User: How can a nanobody grip a mostly helical surface where arginines crowd alongside acidic residues and a few hydrophobic ones? The target is a DUF433 domain-containing protein.

Target sequence: MAIQTSGVAETLLDEPHVEGRRISVLQLRDRVEEIGDTPPATAADYDLDLAAVYQALAYHHTHPEKMAAVREARQTQTDARREEIDANRPDGVTPP

Starting nanobody: EVQLVESGGGLVQPGGSLRLSCAASGFTLNDDYAIGWVRRAPGKGEELVARIALDDGVTYYADSVKGRFTISADISKNTAYLQMNSLRVEDTAVYYCARAFEGYYLPSEYDIWGQGTLVTVSS

The two are predicted to dock like this:
Amino acid sequence: MAIQTSGVAETLLDEPHVEGRRISVLQLRDRVEEIGDTPPATAADYDLDLAAVYQALAYHHTHPEKMAAVREARQTQTDARREEIDANRPDGVTPP
Amino acid sequence: EVQLVESGGGLVQPGGSLRLSCAASGFTLNDDYAIGWVRRAPGKGEELVARIALDDGVTYYADSVKGRFTISADISKNTAYLQMNSLRVEDTAVYYCARAFEGYYLPSEYDIWGQGTLVTVSS
Repeated sequence: MAIQTSGVAETLLDEPHVEGRRISVLQLRDRVEEIGDTPPATAADYDLDLAAVYQALAYHHTHPEKMAAVREARQTQTDARREEIDANRPDGVTPP
Repeated sequence: EVQLVESGGGLVQPGGSLRLSCAASGFTLNDDYAIGWVRRAPGKGEELVARIALDDGVTYYADSVKGRFTISADISKNTAYLQMNSLRVEDTAVYYCARAFEGYYLPSEYDIWGQGTLVTVSS
């Protein structure tokens, strides 16, 4: 859906992102909630208003089914690339 | 063959410096990707130490290394680097570089991994 929720759009990427920027909701959520960077530090690094970071986090938590679908799509792409890379390895060595 | 190869590890005293290199071959580093450095100490899990997005240069550093480590990339040399200054004993680990699509952060989302280079910080 390309409907804009406060500070979030789907117009520049195939997934929800900060309005006007190619910075996805999921990358902000992962940096803050999985990696553990603070929202202010994240905002500073991306040159975003702190509000934009919190709006992305709120979007993630209010759209769990959509965000799960995005995560699954990312995993499918990653798995496909790993298979392609593994198929081109001389000895079939698996990644660590 | 598509690979990343780390180099520059070794034995160094606390307070010393090392520069790790991560050379890509079989593919070109470009703005679709990010490069991360992940370290694994004996008996510990993986820690994302630093990450650089190749499109805009936005970086991430773990709190444990902020101010001491600097990640960079030279696309013309198809190589990423980790400058490690003011090294501490707790920085001892095998350091891996890895590639992911831009915007992907989680270790499960990295698709190419290097073999690792050992950094030992010991007095």

Advisor: It has to pair charges locally and replace the hydrogen bonds that buried groups lose with water. Every structure here is computed, so each effect on binding is a prediction, not a measurement. Substitutions are made in the template, the best binder so far, and numbering is sequential rather than by an antibody scheme.

User: In CDR3, binder Tyr104 contacts target Arg74 and Gln77, while Tyr105 lies against target Gln27, Arg31 and Ile35, hydrogen-bonding to Arg31 and Tyr46. Good or bad for binding: p.Tyr104Gln with p.Tyr105Ser?

Advisor: Very bad, by prediction. No reliable pose emerges. Losing both rings probably removes much of the packing, though their contributions cannot be separated.

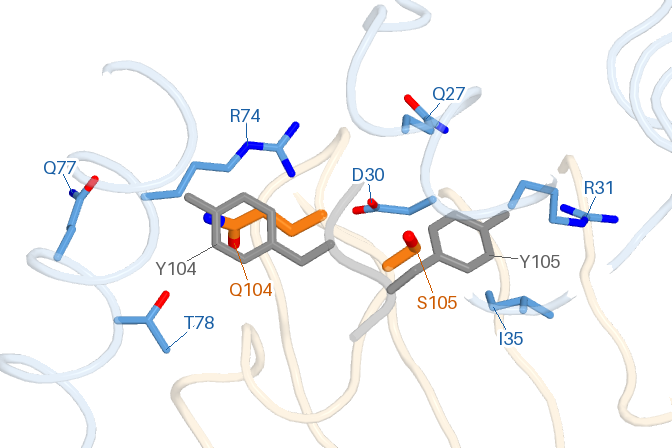
Substitutions p.Tyr104Gln and p.Tyr105Ser, with old side chains gray, new ones orange, and target residues, including Arg31 and Arg74, blue. Only one of the repeated predictions is pictured each time, with dashes for its possible hydrogen bonds; the text follows the consensus of the predictions, so the two can differ.

User: Binder Val58, in CDR2, rests against target Asp45 and Tyr46. Is p.Val58Asp a downgrade when paired with p.Tyr104Phe, beside target Arg74 and Gln77?

Advisor: Yes, a large predicted downgrade, with no dependable binding geometry. Aspartate may repel target Asp45, and phenylalanine lacks a hydroxyl to offer Gln77.

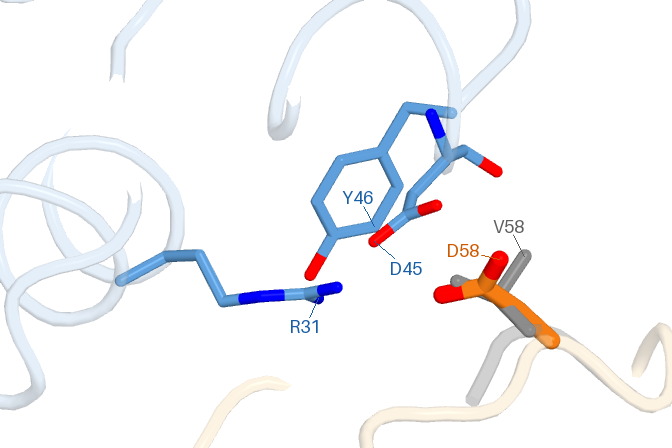
Substitution p.Val58Asp with target Arg31, Asp45 and Tyr46.

User: Binder Phe101, in CDR3, leans on target Arg81. Is p.Phe101Tyr worth pursuing?

Advisor: Not for binding, which is predicted to stay about the same. Tyrosine keeps the packing and hydrogen-bonds to Arg81, perhaps merely replacing a bond to water.

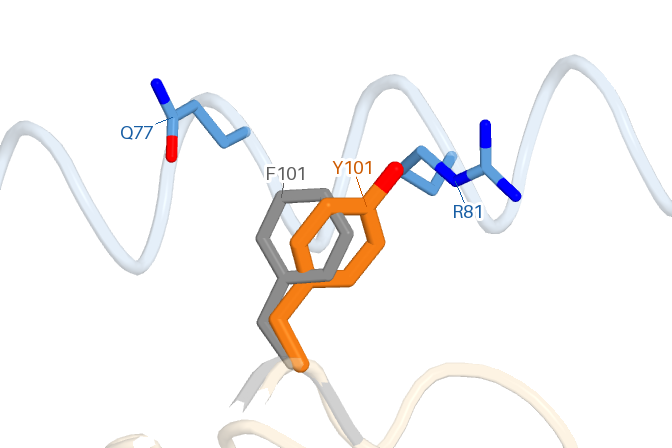
Substitution p.Phe101Tyr with target Gln77 and Arg81.

User: Binder Gly103 makes a backbone hydrogen bond to target Arg74. Describe the change in predicted affinity from p.Gly103Asp.

Advisor: Predicted affinity holds steady, so the starting design remains the template. Aspartate touches target Gln27 and forms a salt bridge with Arg74, but repulsion from nearby Glu15 may cancel the benefit.

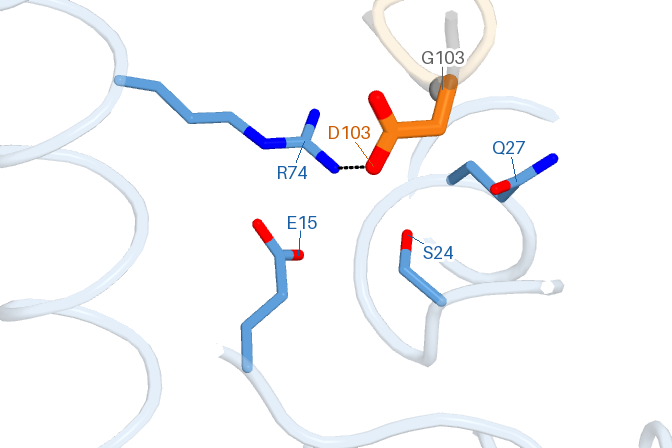
Substitution p.Gly103Asp with target Glu15, Gln27 and Arg74.

User: Binder Ala53, in CDR2, has no stable target contact, while Phe101 meets target Arg81. If we introduce p.Ala53Gly and p.Phe101Asp, should we expect improvement?

Advisor: Yes, improvement is expected, and this variant becomes the template. Asp101 hydrogen-bonds to target Gln77. Binder Tyr96 reaches target Pro96, and binder Pro107 gains a backbone hydrogen bond to target Arg82, although Tyr105 leaves target Ile35. An acid plausibly suits this arginine-rich helix, but either substitution could be responsible.

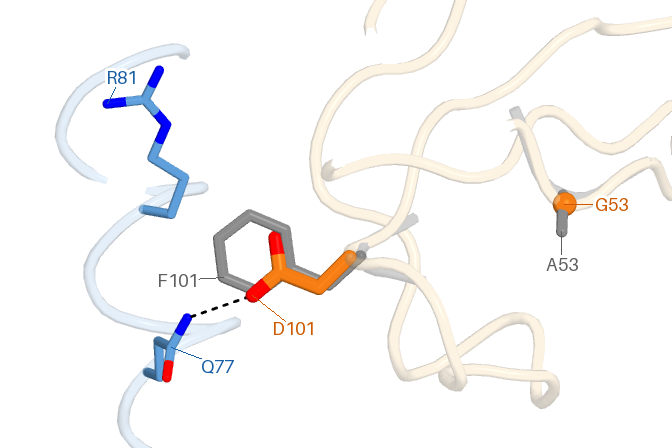
Substitutions p.Ala53Gly and p.Phe101Asp with target Gln77 and Arg81.

User: Binder Leu106 touches target Asp30 and Glu34, and Pro107 has that bond to Arg82. Say what p.Leu106Ile with p.Pro107Met does to the interaction.

Advisor: Nothing notable; the modelled interaction holds. Those contacts persist, with Ile106 adding target Arg71 and Met107 adding target Pro96. Binder Tyr96 and Tyr60 lose packing, however, so gains and losses may balance.

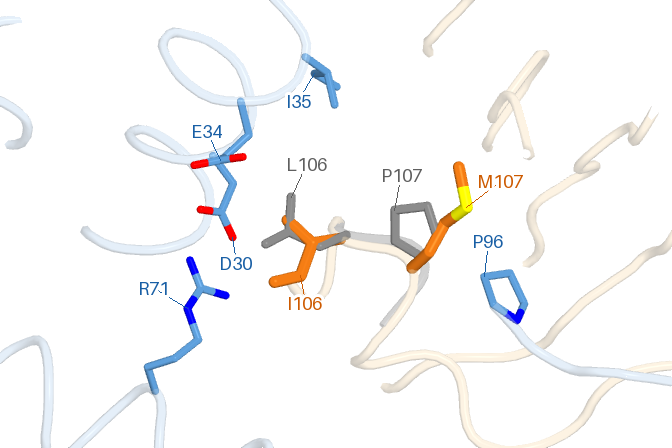
Substitutions p.Leu106Ile and p.Pro107Met with target Asp30, Glu34, Arg71 and Pro96.

User: Binder Tyr105 still touches target Gln27 and hydrogen-bonds to Arg31 and Tyr46. Is p.Tyr105His good or bad for binding?

Advisor: Bad, the prediction says. Histidine keeps target Gln27 and Tyr46 and picks up Ile35, but loses Arg31. The smaller ring probably cannot span both hydrogen-bond partners.

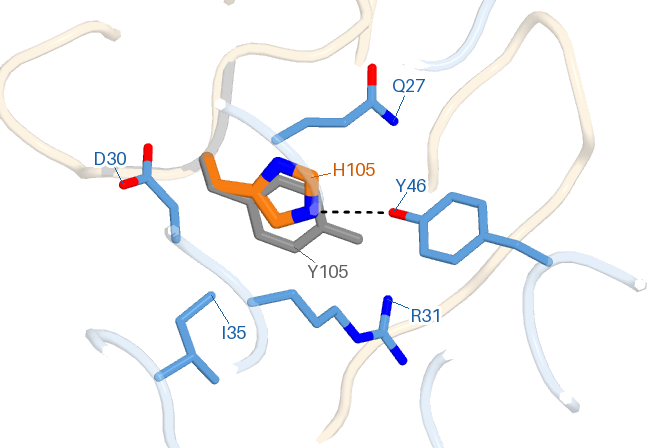
Substitution p.Tyr105His with target Gln27, Arg31, Ile35 and Tyr46.

User: In this template, binder Tyr104 simply lies against target Arg74. Should p.Tyr104Arg be considered a downgrade?

Advisor: No, a predicted upgrade, and it is carried forward. Arg104 packs along target Arg74 and hydrogen-bonds to its backbone, as well as to Gln77 and Thr78. Binder Asp101 gives up target Gln77, and nearby backbone bonds rearrange. Arginine's reach and hydrogen-bond donors apparently outweigh the cost of adjacent positive charges.

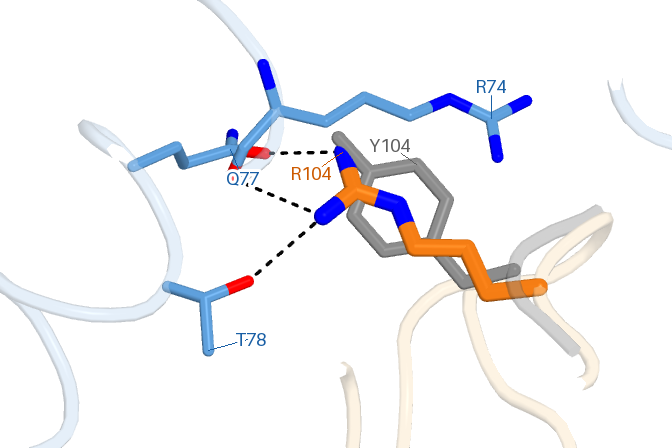
Substitution p.Tyr104Arg with target Arg74, Gln77 and Thr78.

User: Binder Gly103 now only grazes target Gln27 and Arg74. Is p.Gly103Asp worth pursuing in this setting?

Advisor: Not for binding; the prediction is essentially unchanged. The salt bridge to target Arg74 again brings the acid near Glu15, and binder Arg104 loses its bonds to target Thr78 and the Arg74 backbone, which may offset it.

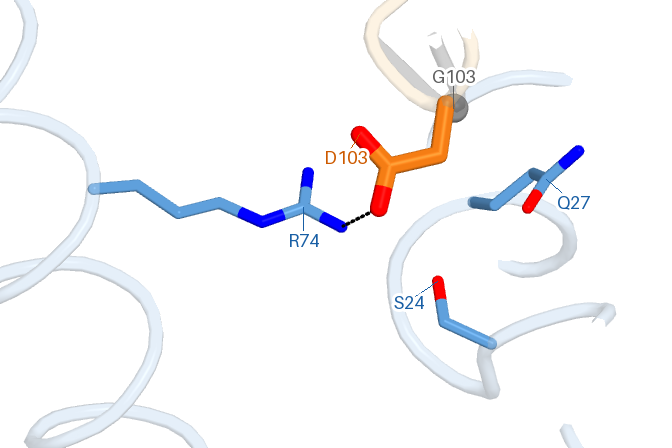
Substitution p.Gly103Asp with target Ser24, Gln27 and Arg74.

User: Binder Asp101 now forms a salt bridge with target Arg81, and Arg104 engages target Arg74, Gln77 and Thr78. How does predicted affinity change with p.Asp101Gly and p.Arg104Tyr?

Advisor: Predicted affinity falls. Gly101 makes no lasting contact, while Tyr104 retains target Arg74 and Gln77 but misses Thr78. Undoing the arginine probably explains at least part of the decline.

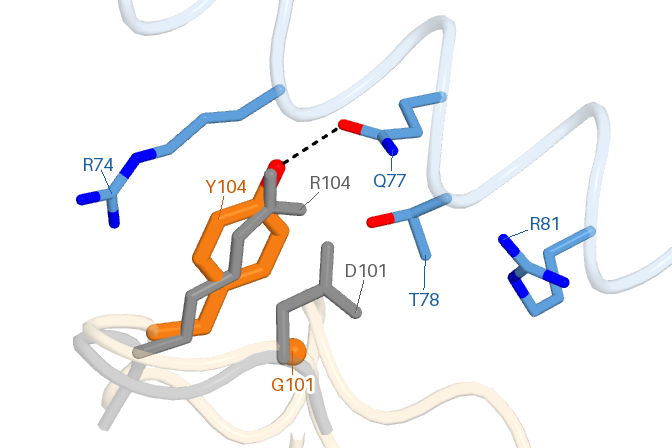
Substitutions p.Asp101Gly and p.Arg104Tyr with target Arg74, Gln77, Thr78 and Arg81.

User: If we introduce p.Val58Ile, where valine meets target Asp45 and Tyr46, should the binder improve?

Advisor: No, expect a decline. Isoleucine touches the same residues, so the contacts do not explain it; space for an extra carbon may be limited.

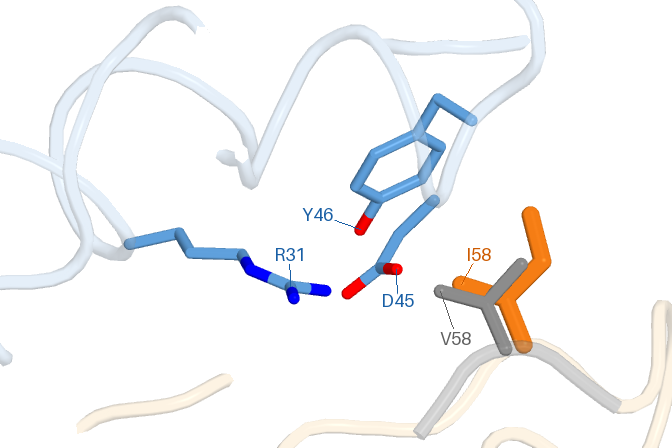
Substitution p.Val58Ile with target Arg31, Asp45 and Tyr46.

User: Binder Asp101 pairs with target Arg81, and Tyr105 contacts target Arg31, Ile35 and Tyr46. Say what p.Asp101Gly with p.Tyr105Trp does.

Advisor: It loosens the modelled interaction. Tryptophan rests on target Gln27 and Arg31 without tyrosine's hydrogen bonds, the salt bridge disappears, and binder Arg104 loses some bonds too. Any of these losses could contribute.

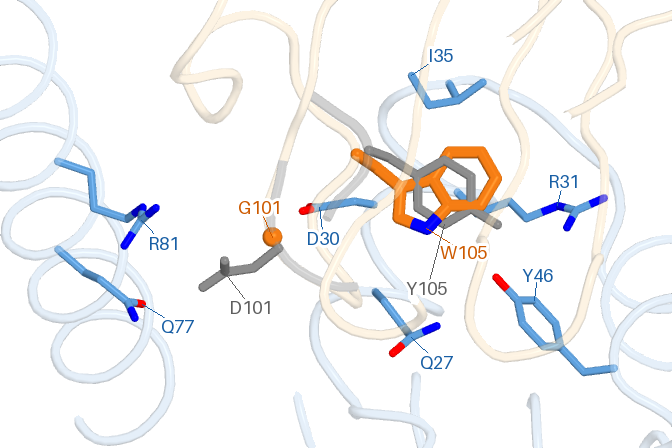
Substitutions p.Asp101Gly and p.Tyr105Trp with target Gln27, Arg31, Tyr46 and Arg81.

User: Binder Thr59, in CDR2, makes a backbone hydrogen bond to target Arg31. Good or bad: p.Thr59Tyr?

Advisor: Very bad for predicted binding. Tyrosine only brushes target Arg31 and Asp45, and the backbone bond goes, as does the salt bridge from binder Lys66 to target Asp37. The bulky ring may shift this edge of the nanobody.

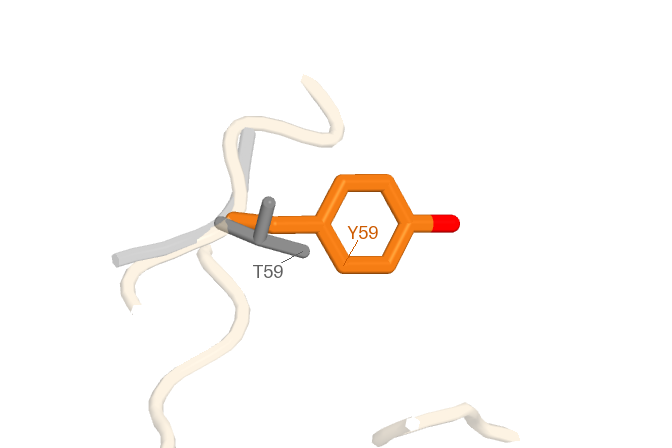
Substitution p.Thr59Tyr, with no target residue near enough to draw.

User: Binder Asp56, also in CDR2, skims target Tyr46, while Arg104 holds target Arg74, Gln77 and Thr78. Is p.Asp56Ala with p.Arg104Tyr a downgrade from the template?

Advisor: Yes, a predicted downgrade. Ala56 has no persistent contact, and Tyr104 keeps only the packing against target Arg74. Losing arginine's hydrogen bonds is a likely cause, though the alanine's own effect is unknown.

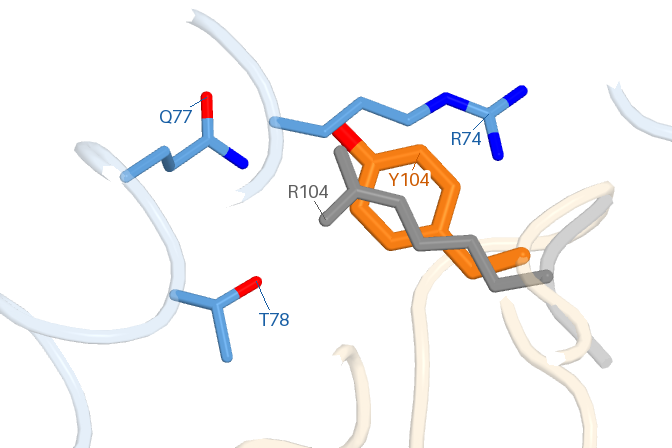
Substitution p.Arg104Tyr with target Arg74, Gln77 and Thr78.

User: Binder Val58 sits against target Asp45 and Tyr46, and Tyr110, in CDR3, has a backbone hydrogen bond to target Arg82. Is p.Val58Arg with p.Tyr110Asp worth pursuing?

Advisor: No, it is predicted to bind far worse, and its placement is uncertain. Arginine may be too large despite the nearby acid, or removing the tyrosine may unsettle CDR3.

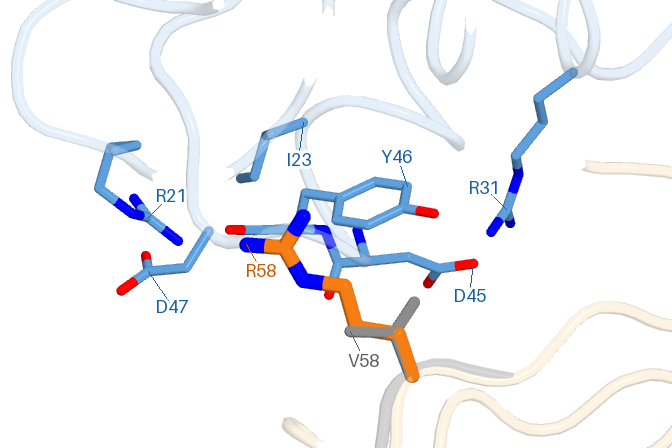
Substitution p.Val58Arg, overlaid on the template's pose, with target Asp45, Tyr46 and Asp47.

User: Binder Glu102, in CDR3, makes only glancing contact with target Gln27. Describe the change in predicted affinity from p.Glu102Ala.

Advisor: Predicted affinity rises, and this variant becomes the template. Alanine has no stable contact, and binder Arg104 loses its bond to the target Arg74 backbone, so contacts do not account for the gain. Removing an unpaired charge may lower the cost of shedding water.

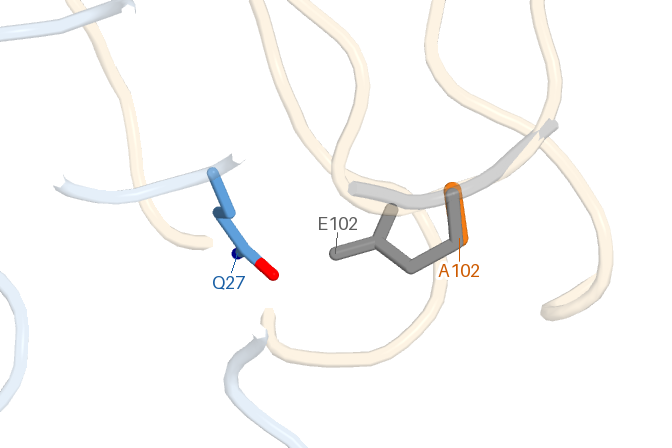
Substitution p.Glu102Ala with target Gln27.

User: Binder Arg104 still contacts target Arg74, Gln77 and Thr78, and Ser108 makes a backbone hydrogen bond to target Arg82. Should we expect improvement from p.Arg104Gly with p.Ser108Asp?

Advisor: No, expect a decline. Gly104 scarcely reaches target Arg74. Asp108 makes backbone hydrogen bonds to target Gln75 and Arg82, which probably cannot compensate for the missing arginine.

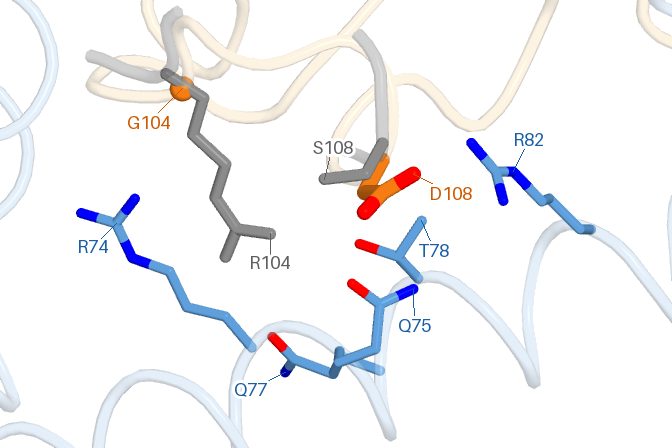
Substitutions p.Arg104Gly and p.Ser108Asp with target Arg74, Gln75, Gln77, Thr78 and Arg82.

User: Which variant is best overall?

Advisor: The one carrying p.Ala53Gly, p.Phe101Asp, p.Glu102Ala and p.Tyr104Arg. It is predicted to bind far better than the starting nanobody, with a confidently modelled interface.

Its sequence: EVQLVESGGGLVQPGGSLRLSCAASGFTLNDDYAIGWVRRAPGKGEELVARIGLDDGVTYYADSVKGRFTISADISKNTAYLQMNSLRVEDTAVYYCARADAGRYLPSEYDIWGQGTLVTVSS

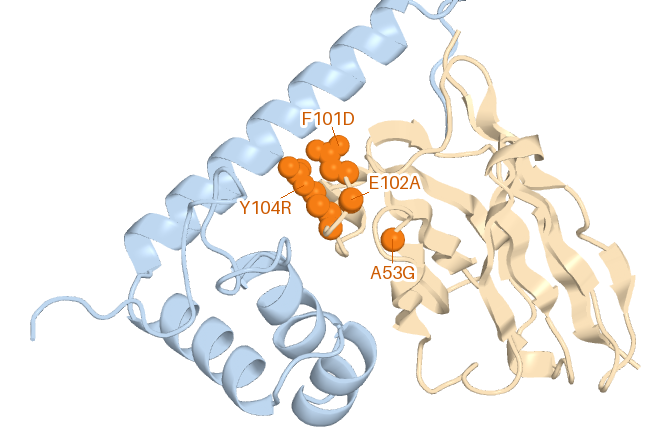
The whole final complex, with the target pale blue, the binder pale orange, and side chains that differ from the start as orange spheres.

User: What does this target want from a binder?

Advisor: The predictions favor a CDR3 whose acids have partners: binder Asp101 and Asp111 at target Arg81, and binder Glu109 at target Arg71 and Arg74. Binder position 102, which lacks such a partner, does better with alanine. Position 104 favors arginine, long enough to hydrogen-bond to target Gln77 and Thr78, and position 105 favors tyrosine, linking target Arg31 and Tyr46.

In and near CDR2, they favor keeping the compact Val58 and Thr59, with Tyr60 against target Arg31 and Ile35 and Lys66 paired with target Asp37.

They argue against extra bulk at binder positions 58 and 59 and histidine at 105. Charge at 58, serine or tryptophan at 105, and glycine at 101 or 104 also look unfavorable, though these appear only in paired substitutions. An added salt bridge, as at 103, may bring no predicted gain when a like charge sits nearby.